# Editing a nanobody against a GNAT acetyltransferase

The target is a GNAT family acetyltransferase from Streptomycetaceae: MTRVVVERWQVLRTVRLRALADSPGAFGATWQGEQRQPEAFWRARAEQGCWFLAHDGGGHPVGVVAAVAAPSGEPAERQLDAMWVEPRWRGRGVGEALAGAVLAWAAEQGADRVSLTVVDGNDAARGLYLRLGFRPTGEREPRPRDPGRWRERMRVGLAGPGSGLAGARGR

The starting binder is a nanobody: QVQLQESGGGLVQPGGSLRLSCAASGDISGYYSMGWYRQSPGKQRELVATIRDDGSPSHVYSVKGRFTISRENAKNAWYLQMNSLKPEDTGVYYCHAEGELTPRSWGQGTQVTVSS

Predicted complex (target, then binder):
């Protein structure tokens, strides 16, 4: 796992565009919309969120995830966003490792919980997050991009020793 | 973070029309969806219509055929044309922008009242 620094905005752009081309239904943004963005946009993106990359044994990016401010605006909460794993690397623990990097970073920032949304019907992503201790919050909303489809908010606690959460007990 | 300002709300009789406008200040290039939500008294805020960065509109079923969202890129603005208004359309209408890494941006709301 590596964190993207602003000087590596081109690596971020390359991986992000691959994600949008591979899984256009999984994201709000489009390949066409992001492909035309200038360097300043990608540098700002690399600075605005905290991005993590997974690499193969040859140093090639095979997965990406972002950690961002939560919609609540509360400093104790962070949001996991933009998760993508290269298709041939799926089912090999890459998604778990990427999500783990977000959870570790959020804890280092003093957050006590991480949230995310999952589009209905994305059972693989939902299963991944359930295994990591995320649970549905009950909050559901139509996707703005496609209101006939819904998305569900999930959350996991990051409380320290004595909380009873997996991250706090001998993992 | 972009700032959003609504205008165009008001009082109208059933069957009437209103046009809501949303003006954005700042760079909206990172936003993939712009749109409108509404909140009726005693209810949760609900999605009404969206328009994507490529100009593709989407409307919820309850307003399809009556409301039309549109976008004017040169002005960083989007609009909601509301025709055939019904009392159940009464509420506070919020313009909205959603991007990948930015918190959702909301306007302060504009009141639409449909009353005979």
């Amino acid at each position: 796992m590596t964190r993207v620094v602003v000087e590596r905005w081109q690596v971020l752009r390359t991986v992000r565009l691959r994600a949008l081309a591979d899984s256009p239904g999984a994201f709000g943004a489009t390949w066409q919309g992001e492909q035309r963005q200038p360097e300043a946009f990608w540098r700002a993106r690399a600075e605005q969120g905290c991005w993590f990359l997974a690499h193969d044994g040859g140093g090639h990016p095979v997965g990406v995830v972002a950690a961002v401010a939560a919609p609540s605006g509360e400093p104790a909460e962070r949001q996991l966003d933009a998760m993508w794993v290269e298709p041939r690397w799926r089912g090999r623990g890459v998604g778990e490792a990427l999500a783990g990097a977000v959870l570790a970073w959020a804890a280092e920032q003093g957050a006590d919980r991480v949230s995310l949304t999952v589009v209905d019907g994305n059972d693989a992503a939902r299963g991944l997050y359930l295994r990591l201790g995320f649970r549905p919050t009950g909050e559901r909303e139509p996707r703005p991009r496609d209101p006939g489809r819904w998305r569900e908010r999930m959350r996991v606690g990051l409380a320290g020793p004595g909380s009873g959460l997996a991250g706090a007990r001998g993992r | 973070q972009v700032q959003l300002q609504e205008s165009g709300g008001g009082l109208v009789q059933p069957g009437g029309s209103l046009r809501l406008s949303c003006a954005a200040s700042g760079d909206i290039s990172g936003y993939y969806s712009m749109g409108w939500y509404r909140q009726s008294p005693g209810k949760q805020r609900e999605l009404v219509a969206t328009i994507r960065d490529d100009g593709s509109p989407s409307h919820v079923y309850s307003v399809k055929g009556r409301f039309t969202i549109s976008r004017e890129n040169a002005k960083n603005a989007w609009y909601l044309q509301m025709n055939s208004l019904k009392p159940e359309d009464t509420g506070v209408y919020y313009c909205h922008a959603e991007g990948e890494l930015t918190p959702r941006s909301w306007g302060q709301g504009t009141q639409v009242t449909v009353s005979s």

The site includes the target's G28–T30 loop, the nearby R36, a helix bearing F41, A44, R45 and Q48, strand residues W51, V68 and D81, and the stretch from E141 to R151. Numbering runs sequentially along each chain, without an antibody scheme.

All structures and binding effects here are inferred by computation, not observed. Each variant is built on and compared with the best design so far, called the reference.

## 1. S29A/G30F

What these CDR1 edits are predicted to do to binding is strengthen it greatly. The binder's S29 has a backbone hydrogen bond to target Q37, while G30 only grazes target F41. Afterwards, both positions rest against F41, and the new ring also reaches target A44 and Q48. Covering this helix face plausibly helps, but the edits share the credit, and CDR2 contacts shift too. Both carry forward.

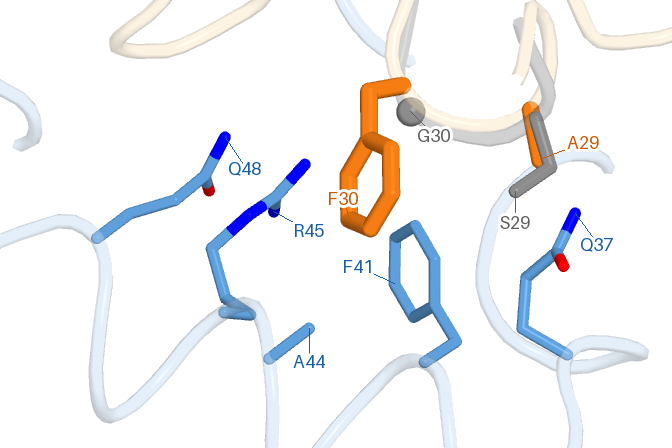
S29A/G30F near target Q37, F41, A44 and Q48, with old side chains gray, new ones orange and target residues blue. Throughout, dashed lines are the polar contacts of just the one model drawn; the text counts only contacts that most of the models share.

## 2. F30Y

The modelled interaction between the target and the F30Y variant suffers. Tyrosine keeps phenylalanine's contacts with target F41 and A44 but loses Q48. Its hydroxyl finds no hydrogen-bond partner on the target and may be a liability on this largely nonpolar patch. F30 stays.

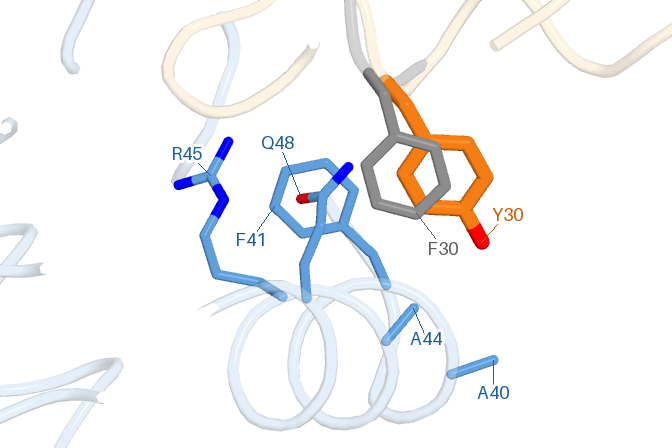
F30Y beside target F41, A44 and Q48.

## 3. G55D

There is reason to expect that G55D makes binding stronger. This CDR2 glycine has no lasting contact with the target, whereas aspartate forms a salt bridge with target R36. Pairing opposite charges at an unused position is the likely benefit. The variant becomes the reference.

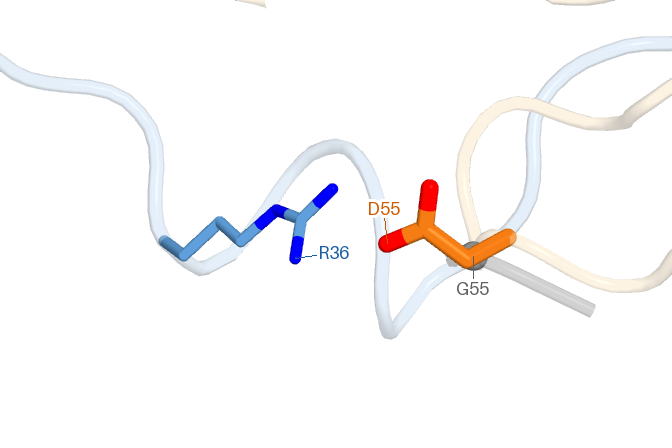
G55D beside target R36.

## 4. D53N

The predicted effect of D53N is severely detrimental. In CDR2, D53 nestles against target A29, T30 and G33 and hydrogen-bonds to both the backbone and side chain of T30. Asparagine retains only a backbone hydrogen bond to target R36, and the binder's D55 loses its salt bridge. Since the two side chains are similar in size, the site appears to need the carboxylate, a stronger hydrogen-bond acceptor than the amide. D53 is retained.

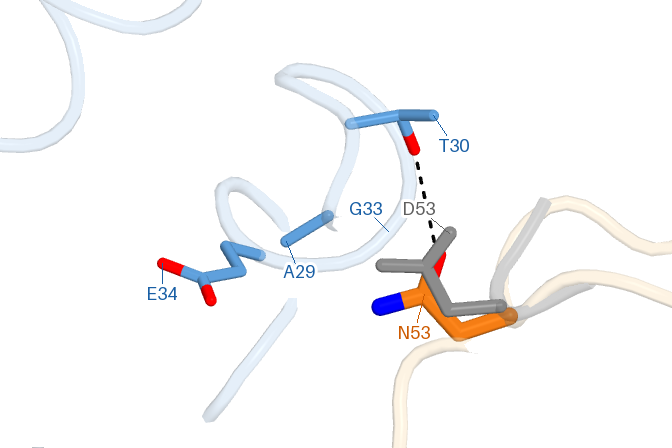
D53N with target A29, T30, G33 and E34.

## 5. F30I/E98L

What this pair does to computed binding is weaken it. F30 lies against target F41 and A44, but isoleucine makes no consistent contact. In CDR3, leucine preserves E98's contact with target P144 but cannot keep its salt bridge to R151. Either loss could matter, and neither edit is kept.

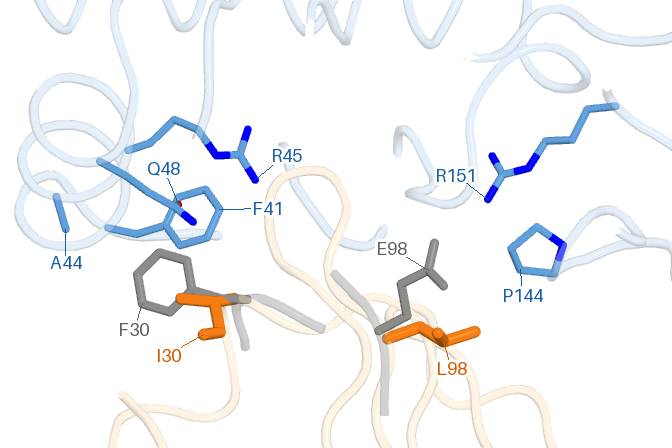
F30I/E98L with target F41, A44, P144 and R151.

## 6. F30L/L101F

The predicted interaction with the F30L/L101F variant suffers. Leucine at binder position 30 still touches target F41 but misses A44. In CDR3, L101 sits among target R45, Q48, W51, A66, V68 and D81; phenylalanine gives up Q48 and A66 and picks up A82. The ring may fit this pocket less well, though its effect cannot be separated from that of F30L. The reference stands.

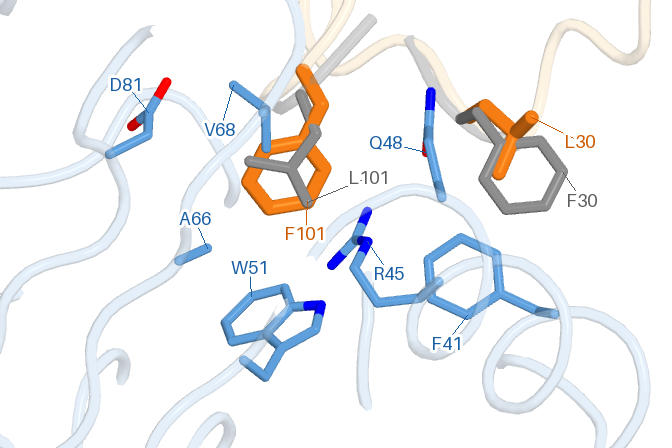
F30L/L101F with target F41, Q48, W51, A66 and V68.

## 7. D54S

There is reason to expect that D54S makes binding much weaker. D54, in CDR2, leans on target T30, while serine merely brushes T30 and R36. The binder's neighboring D53 also loses contact with target A29. These changes are small for such a penalty, so D54 may help hold the loop in shape. The edit is dropped.

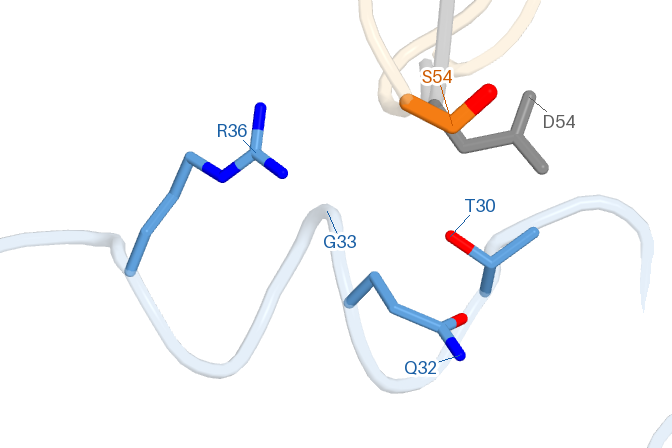
D54S near target T30 and R36.

## 8. D54E

The computed effect of D54E is strongly detrimental. Glutamate, like serine, only skims target T30 and R36, and the binder's D53 no longer lies snugly against target A29 and T30. Negative charge alone is therefore not enough. Aspartate's particular length and geometry probably help seat its neighbor, and it stays.

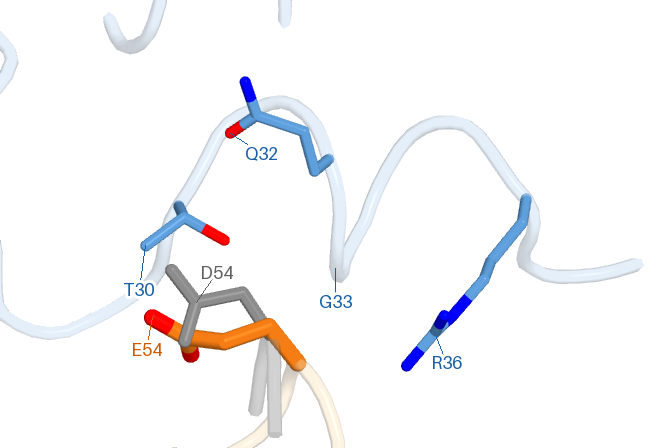
D54E near target T30 and R36.

## 9. Y32W

What Y32W is expected to do to binding is strengthen it. This CDR1 tyrosine contacts target G28, A29 and R145 and hydrogen-bonds to R151. Tryptophan gives up that bond but adds P144, while the binder's T50 gains a hydrogen bond to target R145 and its R52 meets target T30. The broader ring seems to bridge the two target loops better. W32 joins the reference.

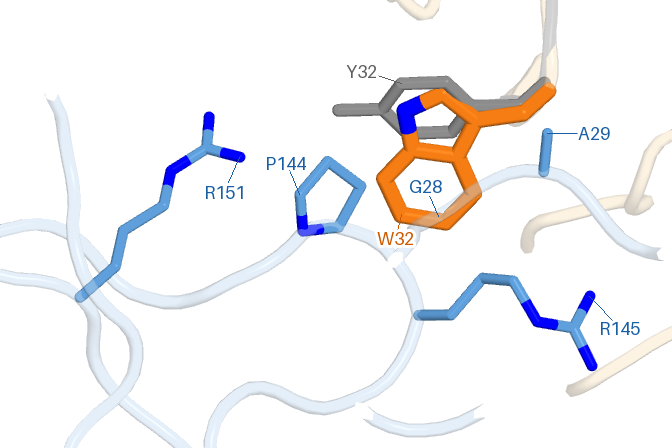
Y32W with target G28, A29, P144, R145 and R151.

## 10. D53R

The modelled interaction with the D53R variant suffers badly. Aspartate is hydrogen-bonded to target T30, whereas the arginine variant cannot be placed reliably on the target, so its contacts are unknown. A positive charge might seem to suit nearby target E34, but arginine is much longer and cannot stand in as a hydrogen-bond acceptor. The edit is discarded.

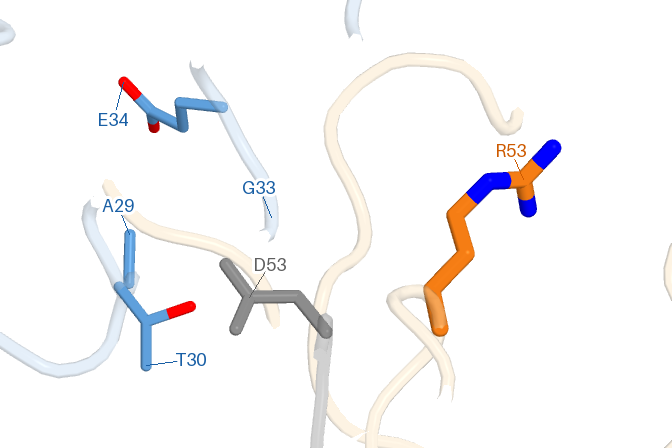
D53R with target A29, T30, G33 and E34.

## 11. D53V

There is reason to expect that D53V makes binding far weaker. Again, no trustworthy bound arrangement emerges. Valine is compact, but its side chain cannot make aspartate's hydrogen bonds to target T30. Together with asparagine and arginine, it points to a need for a short, negatively charged acceptor. D53 remains.

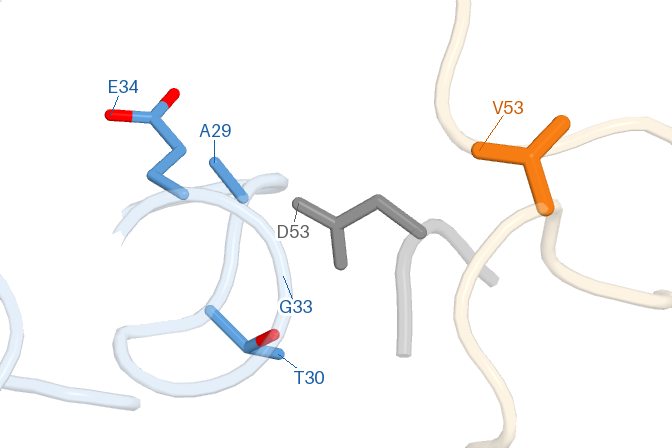
D53V with target A29, T30, G33 and E34.

## 12. P57T/R104D

The predicted effect of this pair is highly detrimental. In CDR2, P57 just reaches target R145, and threonine makes no lasting contact. In CDR3, R104 hydrogen-bonds to the backbone of target P142, despite the like charge of target R151 nearby. Aspartate loses that bond without pairing with R151. Losing proline's rigidity could also matter, so the blame cannot be assigned. Neither edit carries forward.

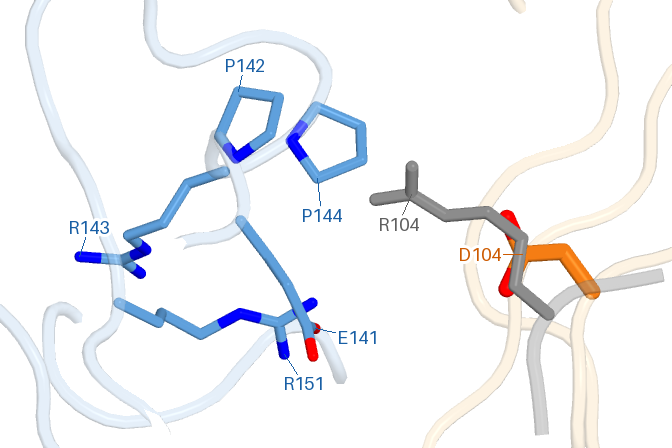
R104D with target E141, P142 and R151.

## 13. W32P

What W32P does to modelled binding is weaken it. Proline keeps tryptophan's contacts with target G28 and A29 but not P144 or R145, and the binder's S33 and T50 lose contacts with that second loop too. Proline is probably too small to span the gap, and it also constrains the backbone. W32 stays.

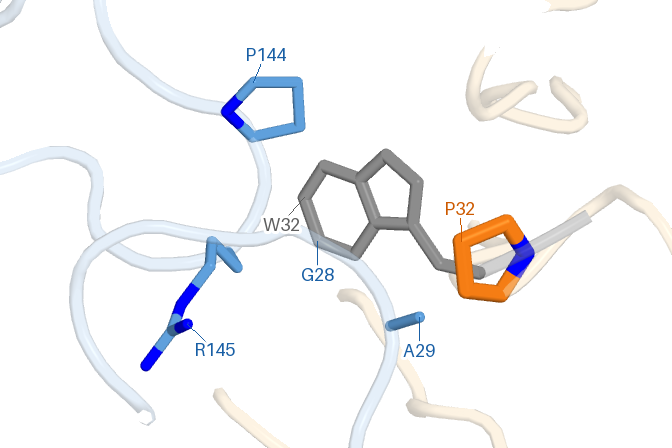
W32P with target G28, A29, P144 and R145.

## 14. L101Y

The computed interaction with the L101Y variant suffers greatly. Leucine tucks against target Q48, W51, V68 and D81, whereas tyrosine only grazes A44, R45, Q48 and G49. The binder's F30 and W32 lose contacts as well, and a new salt bridge from its E100 to target R45 does not compensate. The bulkier, hydroxyl-tipped side chain apparently does not fit the pocket. L101 is retained.

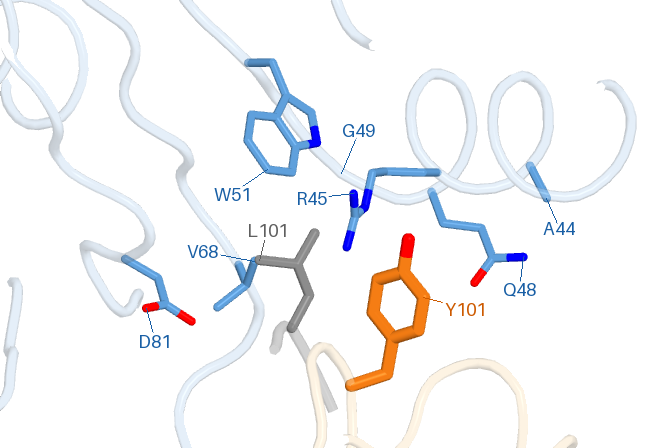
L101Y with target R45, Q48, W51, V68 and D81.

## 15. W32Y/S58K

There is reason to expect that this pair makes binding neither appreciably stronger nor weaker. Tyrosine holds tryptophan's contacts with target G28, A29 and P144 but loses R145. In CDR2, S58 is only marginally in contact with R145, while lysine hydrogen-bonds to its backbone. A loss and a gain may cancel, although S58K is never tested alone. The reference is unchanged.

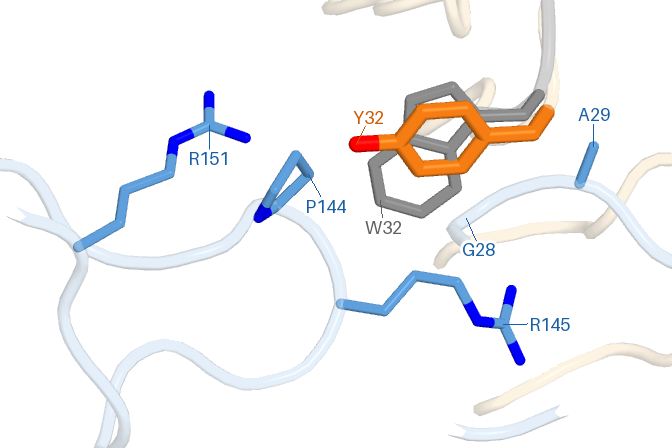
W32Y/S58K, shown at binder position 32 with target G28, A29, P144 and R145.

## 16. G99S

The predicted effect of G99S is sharply detrimental. Neither residue at this CDR3 position holds a contact with the target, so direct contacts do not explain the result. Elsewhere, the binder's W32, S33 and T50 lose interactions with target P144 or R145, and its E100 comes near the like charge of target E34. Glycine may allow a loop shape that serine disturbs. G99 stays.

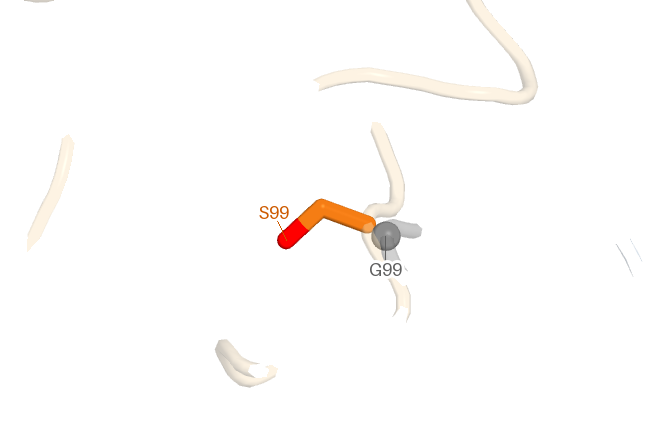
G99S, with no target residue close enough to be drawn.

## What this target wants

The best design is variant 9, which carries S29A/G30F/Y32W/G55D: QVQLQESGGGLVQPGGSLRLSCAASGDIAFYWSMGWYRQSPGKQRELVATIRDDDSPSHVYSVKGRFTISRENAKNAWYLQMNSLKPEDTGVYYCHAEGELTPRSWGQGTQVTVSS

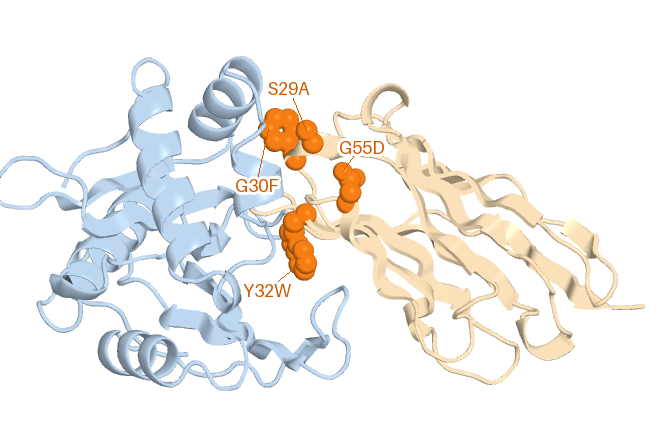
The final complex, with the target pale blue, the binder pale orange and side chains that differ from the start as orange spheres.

This design has a confidently modelled interface and is predicted to bind far better than the starting nanobody.

In CDR1, the predictions favor phenylalanine at position 30, against target F41 and A44, and a broad aromatic at 32, preferably tryptophan, linking target G28 and A29 with P144 and R145. In CDR2, they favor three aspartates: D53 to hydrogen-bond with target T30, D54 apparently to support it, and D55 to pair with target R36. In CDR3, they favor glycine at 99 and a compact, nonpolar leucine at 101, against target W51 and V68.

The model also has salt bridges from the binder's E98 and E100 to target R151 and R16, respectively, and a hydrogen bond from its R104 to the backbone of target P142. None of these positions is tested alone.

The predictions argue against tyrosine at binder positions 30 and 101, proline at 32 and serine at 99, and, less certainly, against aliphatic side chains at 30. They disfavor every replacement tried at 53 and 54, even ones as conservative as D53N and D54E.